# Side-chain swaps in a minibinder against a Cyanovirin-N domain-containing protein

The target is a Cyanovirin-N domain-containing protein from Dikarya.

Target sequence: MRFSALRTALCFNFLGMSLGIGVRYCNGLDMAGICFDVDLAAGACRNVDLSVNDQTHSATISGGNCVFWENANCGGDHTNQLDGRTMDFNNVCGGGWQKRISSFKCCDGNVANTWCAGSRPSCT

Starting binder sequence: QDPDSIRVVDYDPARDESVLRVRSERLLRLKLALIENRPPDQALAYTVERLGPTVWNVTVQKAPQ

Here is the predicted structure of the unmutated complex.
Amino acid sequence: MRFSALRTALCFNFLGMSLGIGVRYCNGLDMAGICFDVDLAAGACRNVDLSVNDQTHSATISGGNCVFWENANCGGDHTNQLDGRTMDFNNVCGGGWQKRISSFKCCDGNVANTWCAGSRPSCT
Amino acid sequence: QDPDSIRVVDYDPARDESVLRVRSERLLRLKLALIENRPPDQALAYTVERLGPTVWNVTVQKAPQ
Repeated sequence: MRFSALRTALCFNFLGMSLGIGVRYCNGLDMAGICFDVDLAAGACRNVDLSVNDQTHSATISGGNCVFWENANCGGDHTNQLDGRTMDFNNVCGGGWQKRISSFKCCDGNVANTWCAGSRPSCT
Repeated sequence: QDPDSIRVVDYDPARDESVLRVRSERLLRLKLALIENRPPDQALAYTVERLGPTVWNVTVQKAPQ
């Protein structure tokens, strides 16, 4: 892609526009292994990188909370809402979530997105 | 940019296609190995573009069947 100007504007609104929720997920415990950094909007479903699908062992979340699903496109069973650091997905939902994650969706407290306005999800 | 991780710099949900920024040759080799080791029914296609001496973009998508 070529830029011409770009972005310039950039401009930036220092204001309080959310830049999104940050997720780093890794295929080893304790944030080890190969890690991916993703920024996503509240309510947007994001699939785990295809080469490491079903390999996630740990994640950190900043700026919000996330639910993780067993299938792509936020389908199938899912975790409860997680935030901060999950150093071993085997400790989530009483066990069994290590290496099972295919997608995730996050909220940042802004309830304009209808998924985020709903009740707190629980483990399925 | 943190060279110990791979940043997803673009994502197209309709095509499940990602652009990844990789800033370490070690991570680049590991990522390509992960892509190439997928079973045939989960095969991935990719392209690599070098943007600088230690910077690459990798575009990844499902392989055509």

Every structure and outcome described here reflects a computational prediction of the interface, and none comes from a laboratory measurement.

1. Swapping binder serine 5 to valine, in the first strand, is predicted to boost binding. Ser5 rests against target Cys35 and hydrogen bonds to Asp37, whereas Val5 gives up that bond and packs against target Arg24, Cys35, Phe36 and Asp37. A compact, branched side chain probably suits both the strand and this surface. The variant becomes the reference, the best design so far, on which later swaps are made and judged.

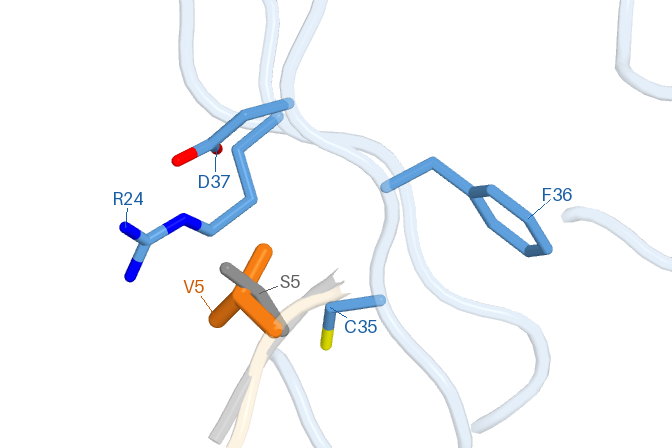
Serine 5 to valine, with the old side chain gray, the new one orange, and target Arg24, Cys35, Phe36 and Asp37 blue. Only one of the repeated predictions is pictured each time, with dashes for its possible hydrogen bonds; the text counts only contacts that most of the models share.

2. Aspartate 16 to glutamate, in the binder's second strand, underperforms markedly in silico. Asp16 hydrogen bonds to target Asn47 and lies against both it and Leu50. Glu16 only grazes Leu50, and the binder shifts position. Since the charge is unchanged, side-chain length appears to matter.

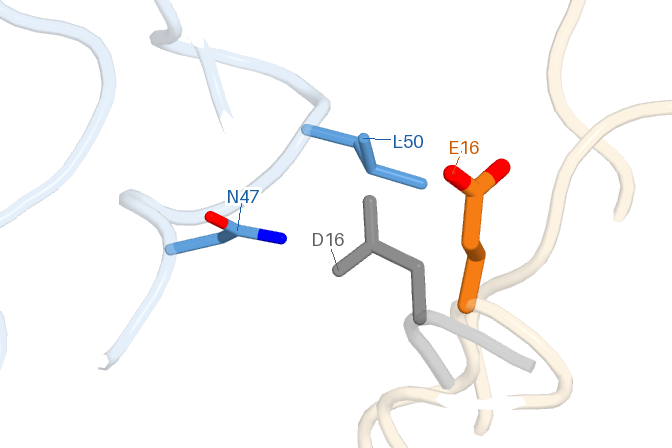
Aspartate 16 to glutamate, beside target Asn47 and Leu50.

3. Changing binder valine 5 to methionine is predicted to diminish binding. Met5 meets the same target residues as valine. Elsewhere, binder Asp2 loses its salt bridge to target Arg24, while binder Arg7 gains one to Asp37 and binder Arg38 hydrogen bonds to the Leu50 backbone. These mixed changes give no clear explanation, although methionine's flexibility may carry a cost.

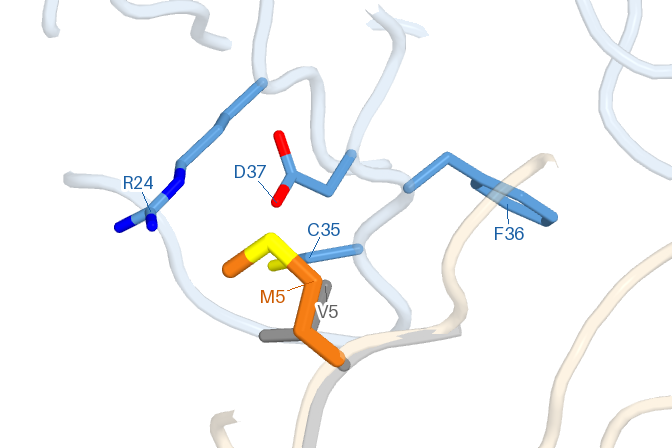
Valine 5 to methionine, among target Arg24, Cys35, Phe36 and Asp37.

4. With aspartate 16 changed to tyrosine, the binder underperforms in silico. The ring finds no lasting partner, so this position's links to target Asn47 and Leu50 disappear. A new hydrogen bond from binder Arg38 to the Leu50 backbone apparently does not compensate.

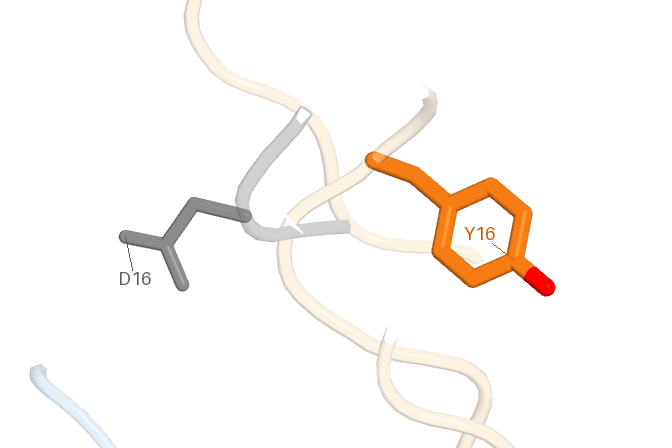
Aspartate 16 to tyrosine, with the old binder superimposed on the new pose.

5. Binder aspartate 16 to phenylalanine is predicted to diminish binding sharply. Phe16 makes no stable contact, and the binder moves on the target. Together with glutamate and tyrosine, this suggests that target Asn47 is best met here by a short hydrogen-bond acceptor.

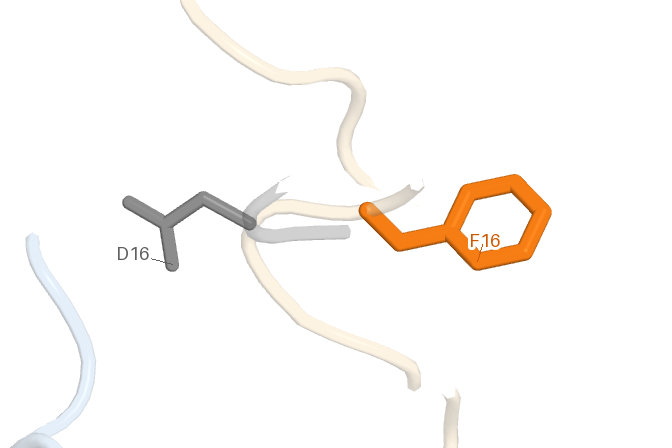
Aspartate 16 to phenylalanine, with the old binder overlaid on the new pose.

6. In the binder's fourth strand, lysine 62 to methionine underperforms by a wide margin in silico. Met62 settles against target Leu50, which lysine only brushes. However, binder Asp16 loses its own contact with Leu50, and both it and binder Tyr11 lose their hydrogen bonds to target Asn47. The local gain seems to cost more valuable interactions.

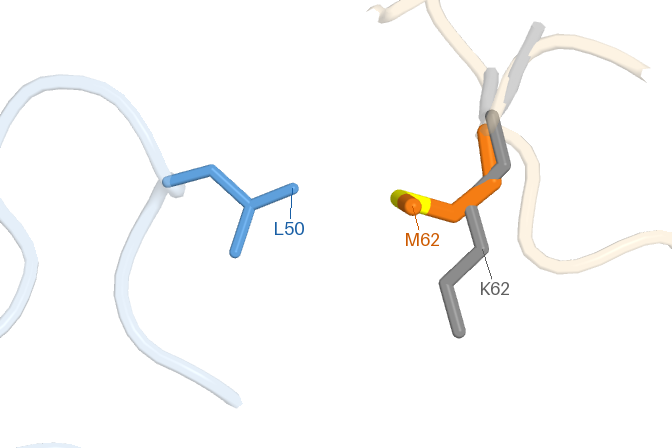
Lysine 62 to methionine near target Leu50, with the old binder placed on the new pose.

7. Leucine 34 to glutamine, in the binder's helix, is predicted to diminish binding greatly. Leucine packs against target Ile34, while glutamine makes only glancing contact with target Asn27, Ile34, Ser51 and Val52. Lost hydrophobic packing probably outweighs the hydrogen bond that binder Arg38 gains to the target's Leu50 backbone.

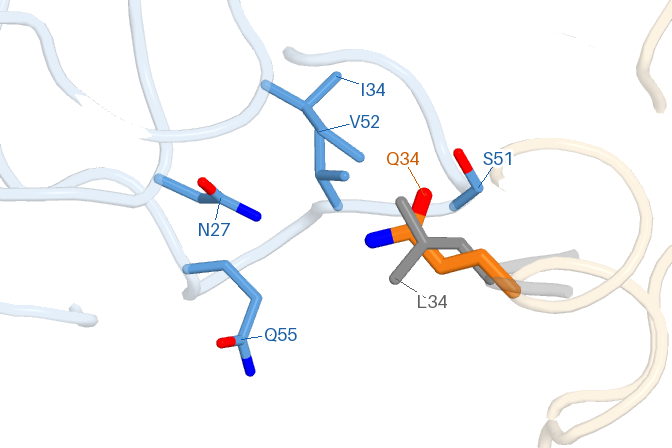
Leucine 34 to glutamine, with target Asn27, Ile34, Ser51, Val52 and Gln55.

8. Swapping binder lysine 62 to leucine underperforms severely in silico. Lys62 lightly touches target Leu50, but the variant cannot be placed reliably, so its contacts offer no explanation. Neither hydrophobic replacement tried here matches lysine.

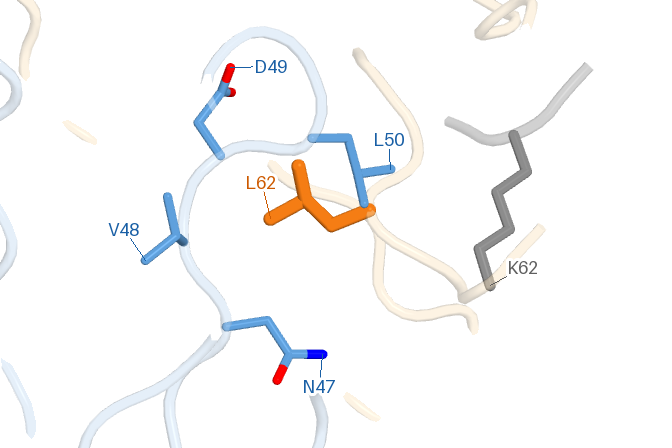
Lysine 62 to leucine, laid onto the reference pose near target Asn47, Val48, Asp49 and Leu50.

9. Leucine 20 to arginine, in the binder's second strand, is predicted to diminish binding substantially. Leu20 sits just within reach of target Phe36 and Asp49, and the variant has no dependable pose. A long, charged side chain may be hard to accommodate beside the aromatic ring, even with an acid nearby.

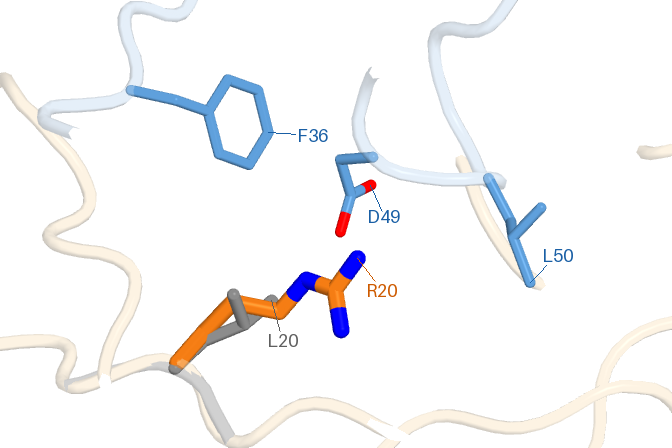
Leucine 20 to arginine, laid onto the reference pose near target Phe36, Asp49 and Leu50.

10. In the binder's helix, lysine 31 to alanine strongly outperforms the reference in silico. Lys31 lies against target Phe36, forms a salt bridge with Asp49 and hydrogen bonds to Ser51, and alanine keeps none of these. Instead, binder Ser18 hydrogen bonds to Asp49, and binder Leu20 and Leu34 close onto Phe36. Removing the lysine plausibly lets better-suited neighbours reach the same patch. This variant, carrying Val5 and Ala31, becomes the reference.

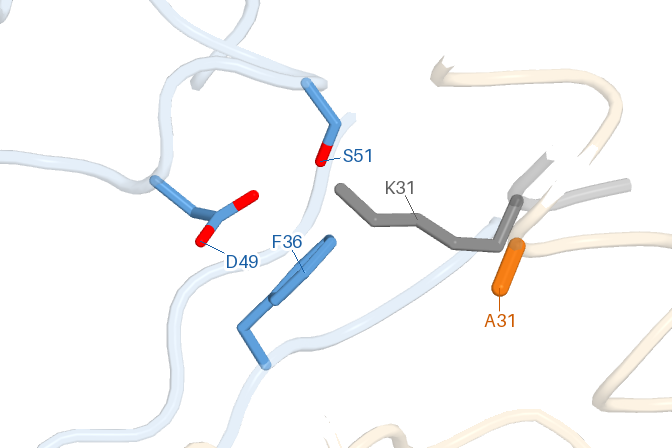
Lysine 31 to alanine, beside target Phe36, Asp49 and Ser51.

11. Binder valine 5 to tryptophan is predicted to diminish binding considerably. Trp5 retains the packing against target Arg24, Cys35 and Asp37 and adds a hydrogen bond to Asp37, which also gains a salt bridge from binder Arg7. The contacts do not account for the result, though the ring may be too bulky.

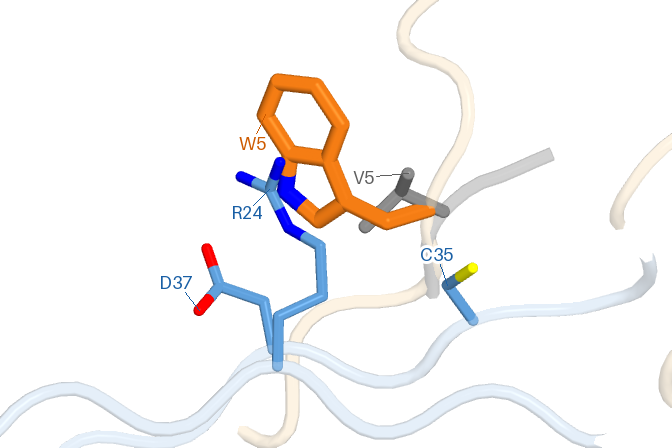
Valine 5 to tryptophan, with target Arg24, Cys35 and Asp37.

12. Aspartate 2 to asparagine, in the binder's N-terminal loop, leaves predicted binding essentially unchanged. In this reference Asp2 only skims target Arg24, and Asn2 has no persistent contact, so the charge seems to contribute little. The swap is not carried forward.

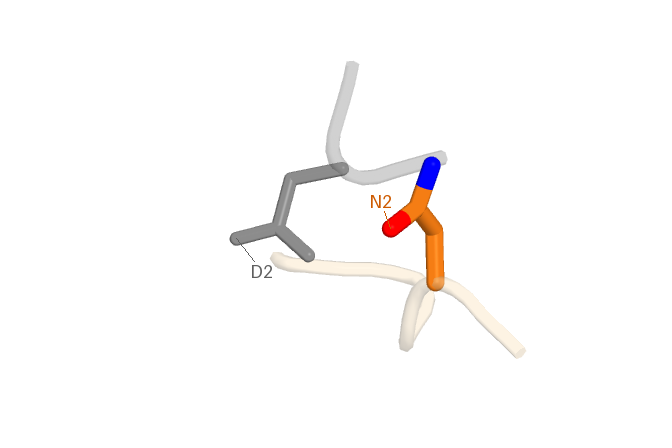
Aspartate 2 to asparagine, with the old binder superimposed on the new pose.

13. Changing tyrosine 11 to aspartate, in the binder's first strand, underperforms heavily in silico. Tyr11 packs against target Arg46 and hydrogen bonds to Asn47, whereas Asp11 meets target Arg7 in a displaced pose. Binder Asp16 loses its hold on Asn47 and Leu50, and binder Arg38 its bond to the Leu50 backbone. Tyrosine therefore appears to help anchor the binder on this target loop.

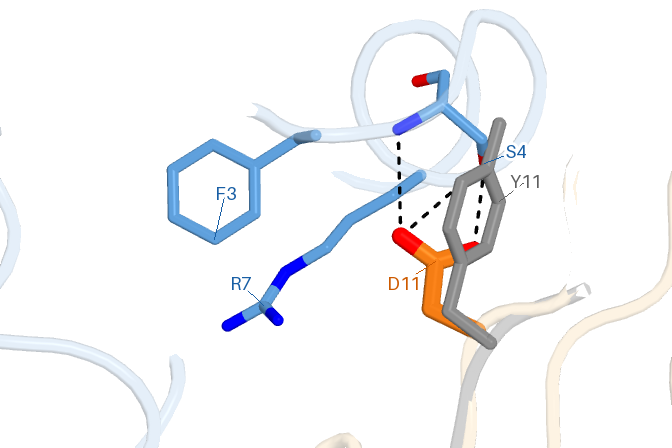
Tyrosine 11 to aspartate near target Phe3, Ser4 and Arg7, with the old binder overlaid on the new pose.

14. Arginine 38 to serine, in a binder loop, is predicted to diminish binding steeply. Arg38 hydrogen bonds to the backbone of target Leu50 and Asn53 and rests on Ser51, partners that serine is probably too short to reach. The pose changes, parting binder Leu34 from target Phe36 and binder Lys62 from Leu50.

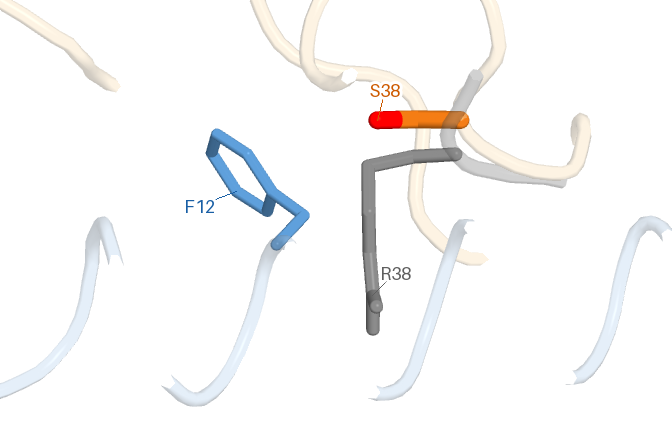
Arginine 38 to serine near target Phe12, with the old binder placed on the new pose.

15. Binder leucine 34 to histidine performs about as well as the reference in silico. His34 keeps the packing against target Ile34 and Val52, loses Phe36 and hydrogen bonds to Asn27, while binder Ile35 gains contact with target Ser51. Unlike glutamine, the ring seems to preserve enough packing for a polar group to be tolerated. The reference retains leucine.

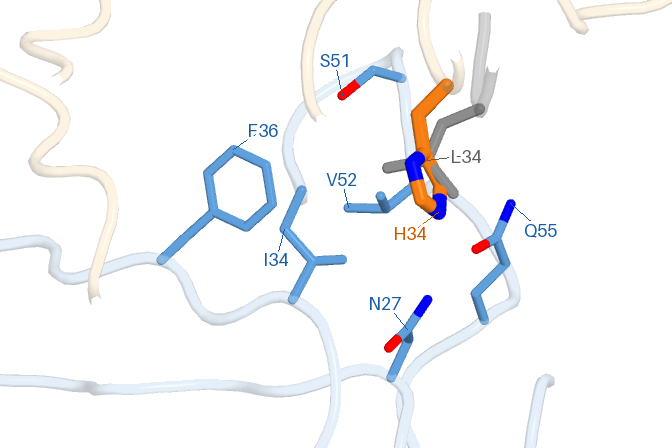
Leucine 34 to histidine, among target Asn27, Ile34, Phe36, Ser51, Val52 and Gln55.

16. Swapping binder valine 5 to lysine is predicted to diminish binding markedly. Of valine's packing against target Arg24, Cys35 and Asp37, only that with Cys35 remains. The new positive charge lies close to Arg24, making repulsion a likely contributor.

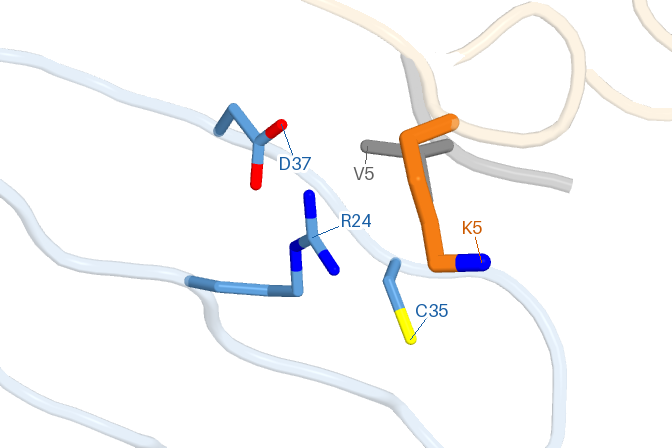
Valine 5 to lysine, beside target Arg24, Cys35 and Asp37.

The best design overall combines serine 5 to valine with lysine 31 to alanine. It far outperforms the starting binder in silico, and its interface is predicted with confidence.

Final binder sequence: QDPDVIRVVDYDPARDESVLRVRSERLLRLALALIENRPPDQALAYTVERLGPTVWNVTVQKAPQ

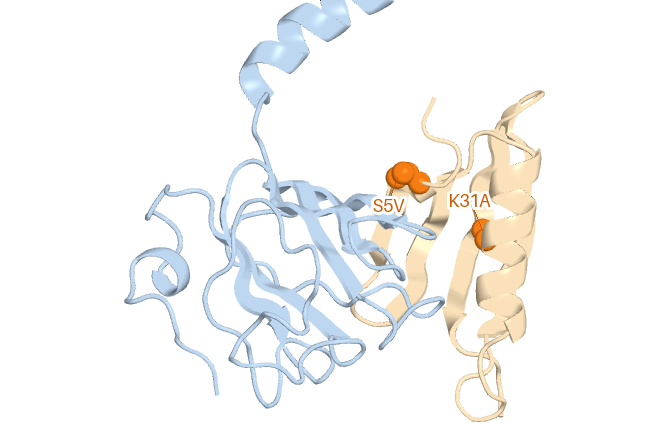
The final complex, with the target pale blue, the binder pale orange, and the side chains that differ from the start as orange spheres.

Against this target, the predictions favor a binder whose residues 4, 6 and 8 pair through their backbones with the target strand at Cys35 and Asp37, supported by a salt bridge from binder Arg7 to target Asp39. Binder position 5 does best with compact, nonpolar valine. Binder Ile6, Leu20, Leu30 and Leu34 cover the hydrophobic patch formed by target Ile34 and Phe36, with histidine tolerated at binder position 34. A small residue at position 31 appears to make room for this packing and for binder Ser18 to reach target Asp49.

Along the target loop from Arg46 to Asn53, the predictions favor binder side chains of particular reach: an aromatic hydrogen-bonding residue at 11, a short acid at 16 and a long hydrogen-bond donor at 38. They disfavor long, bulky or positive residues at 5, aspartate at 11, larger residues at 16, arginine at 20, glutamine at 34, serine at 38, and methionine or leucine in place of Lys62.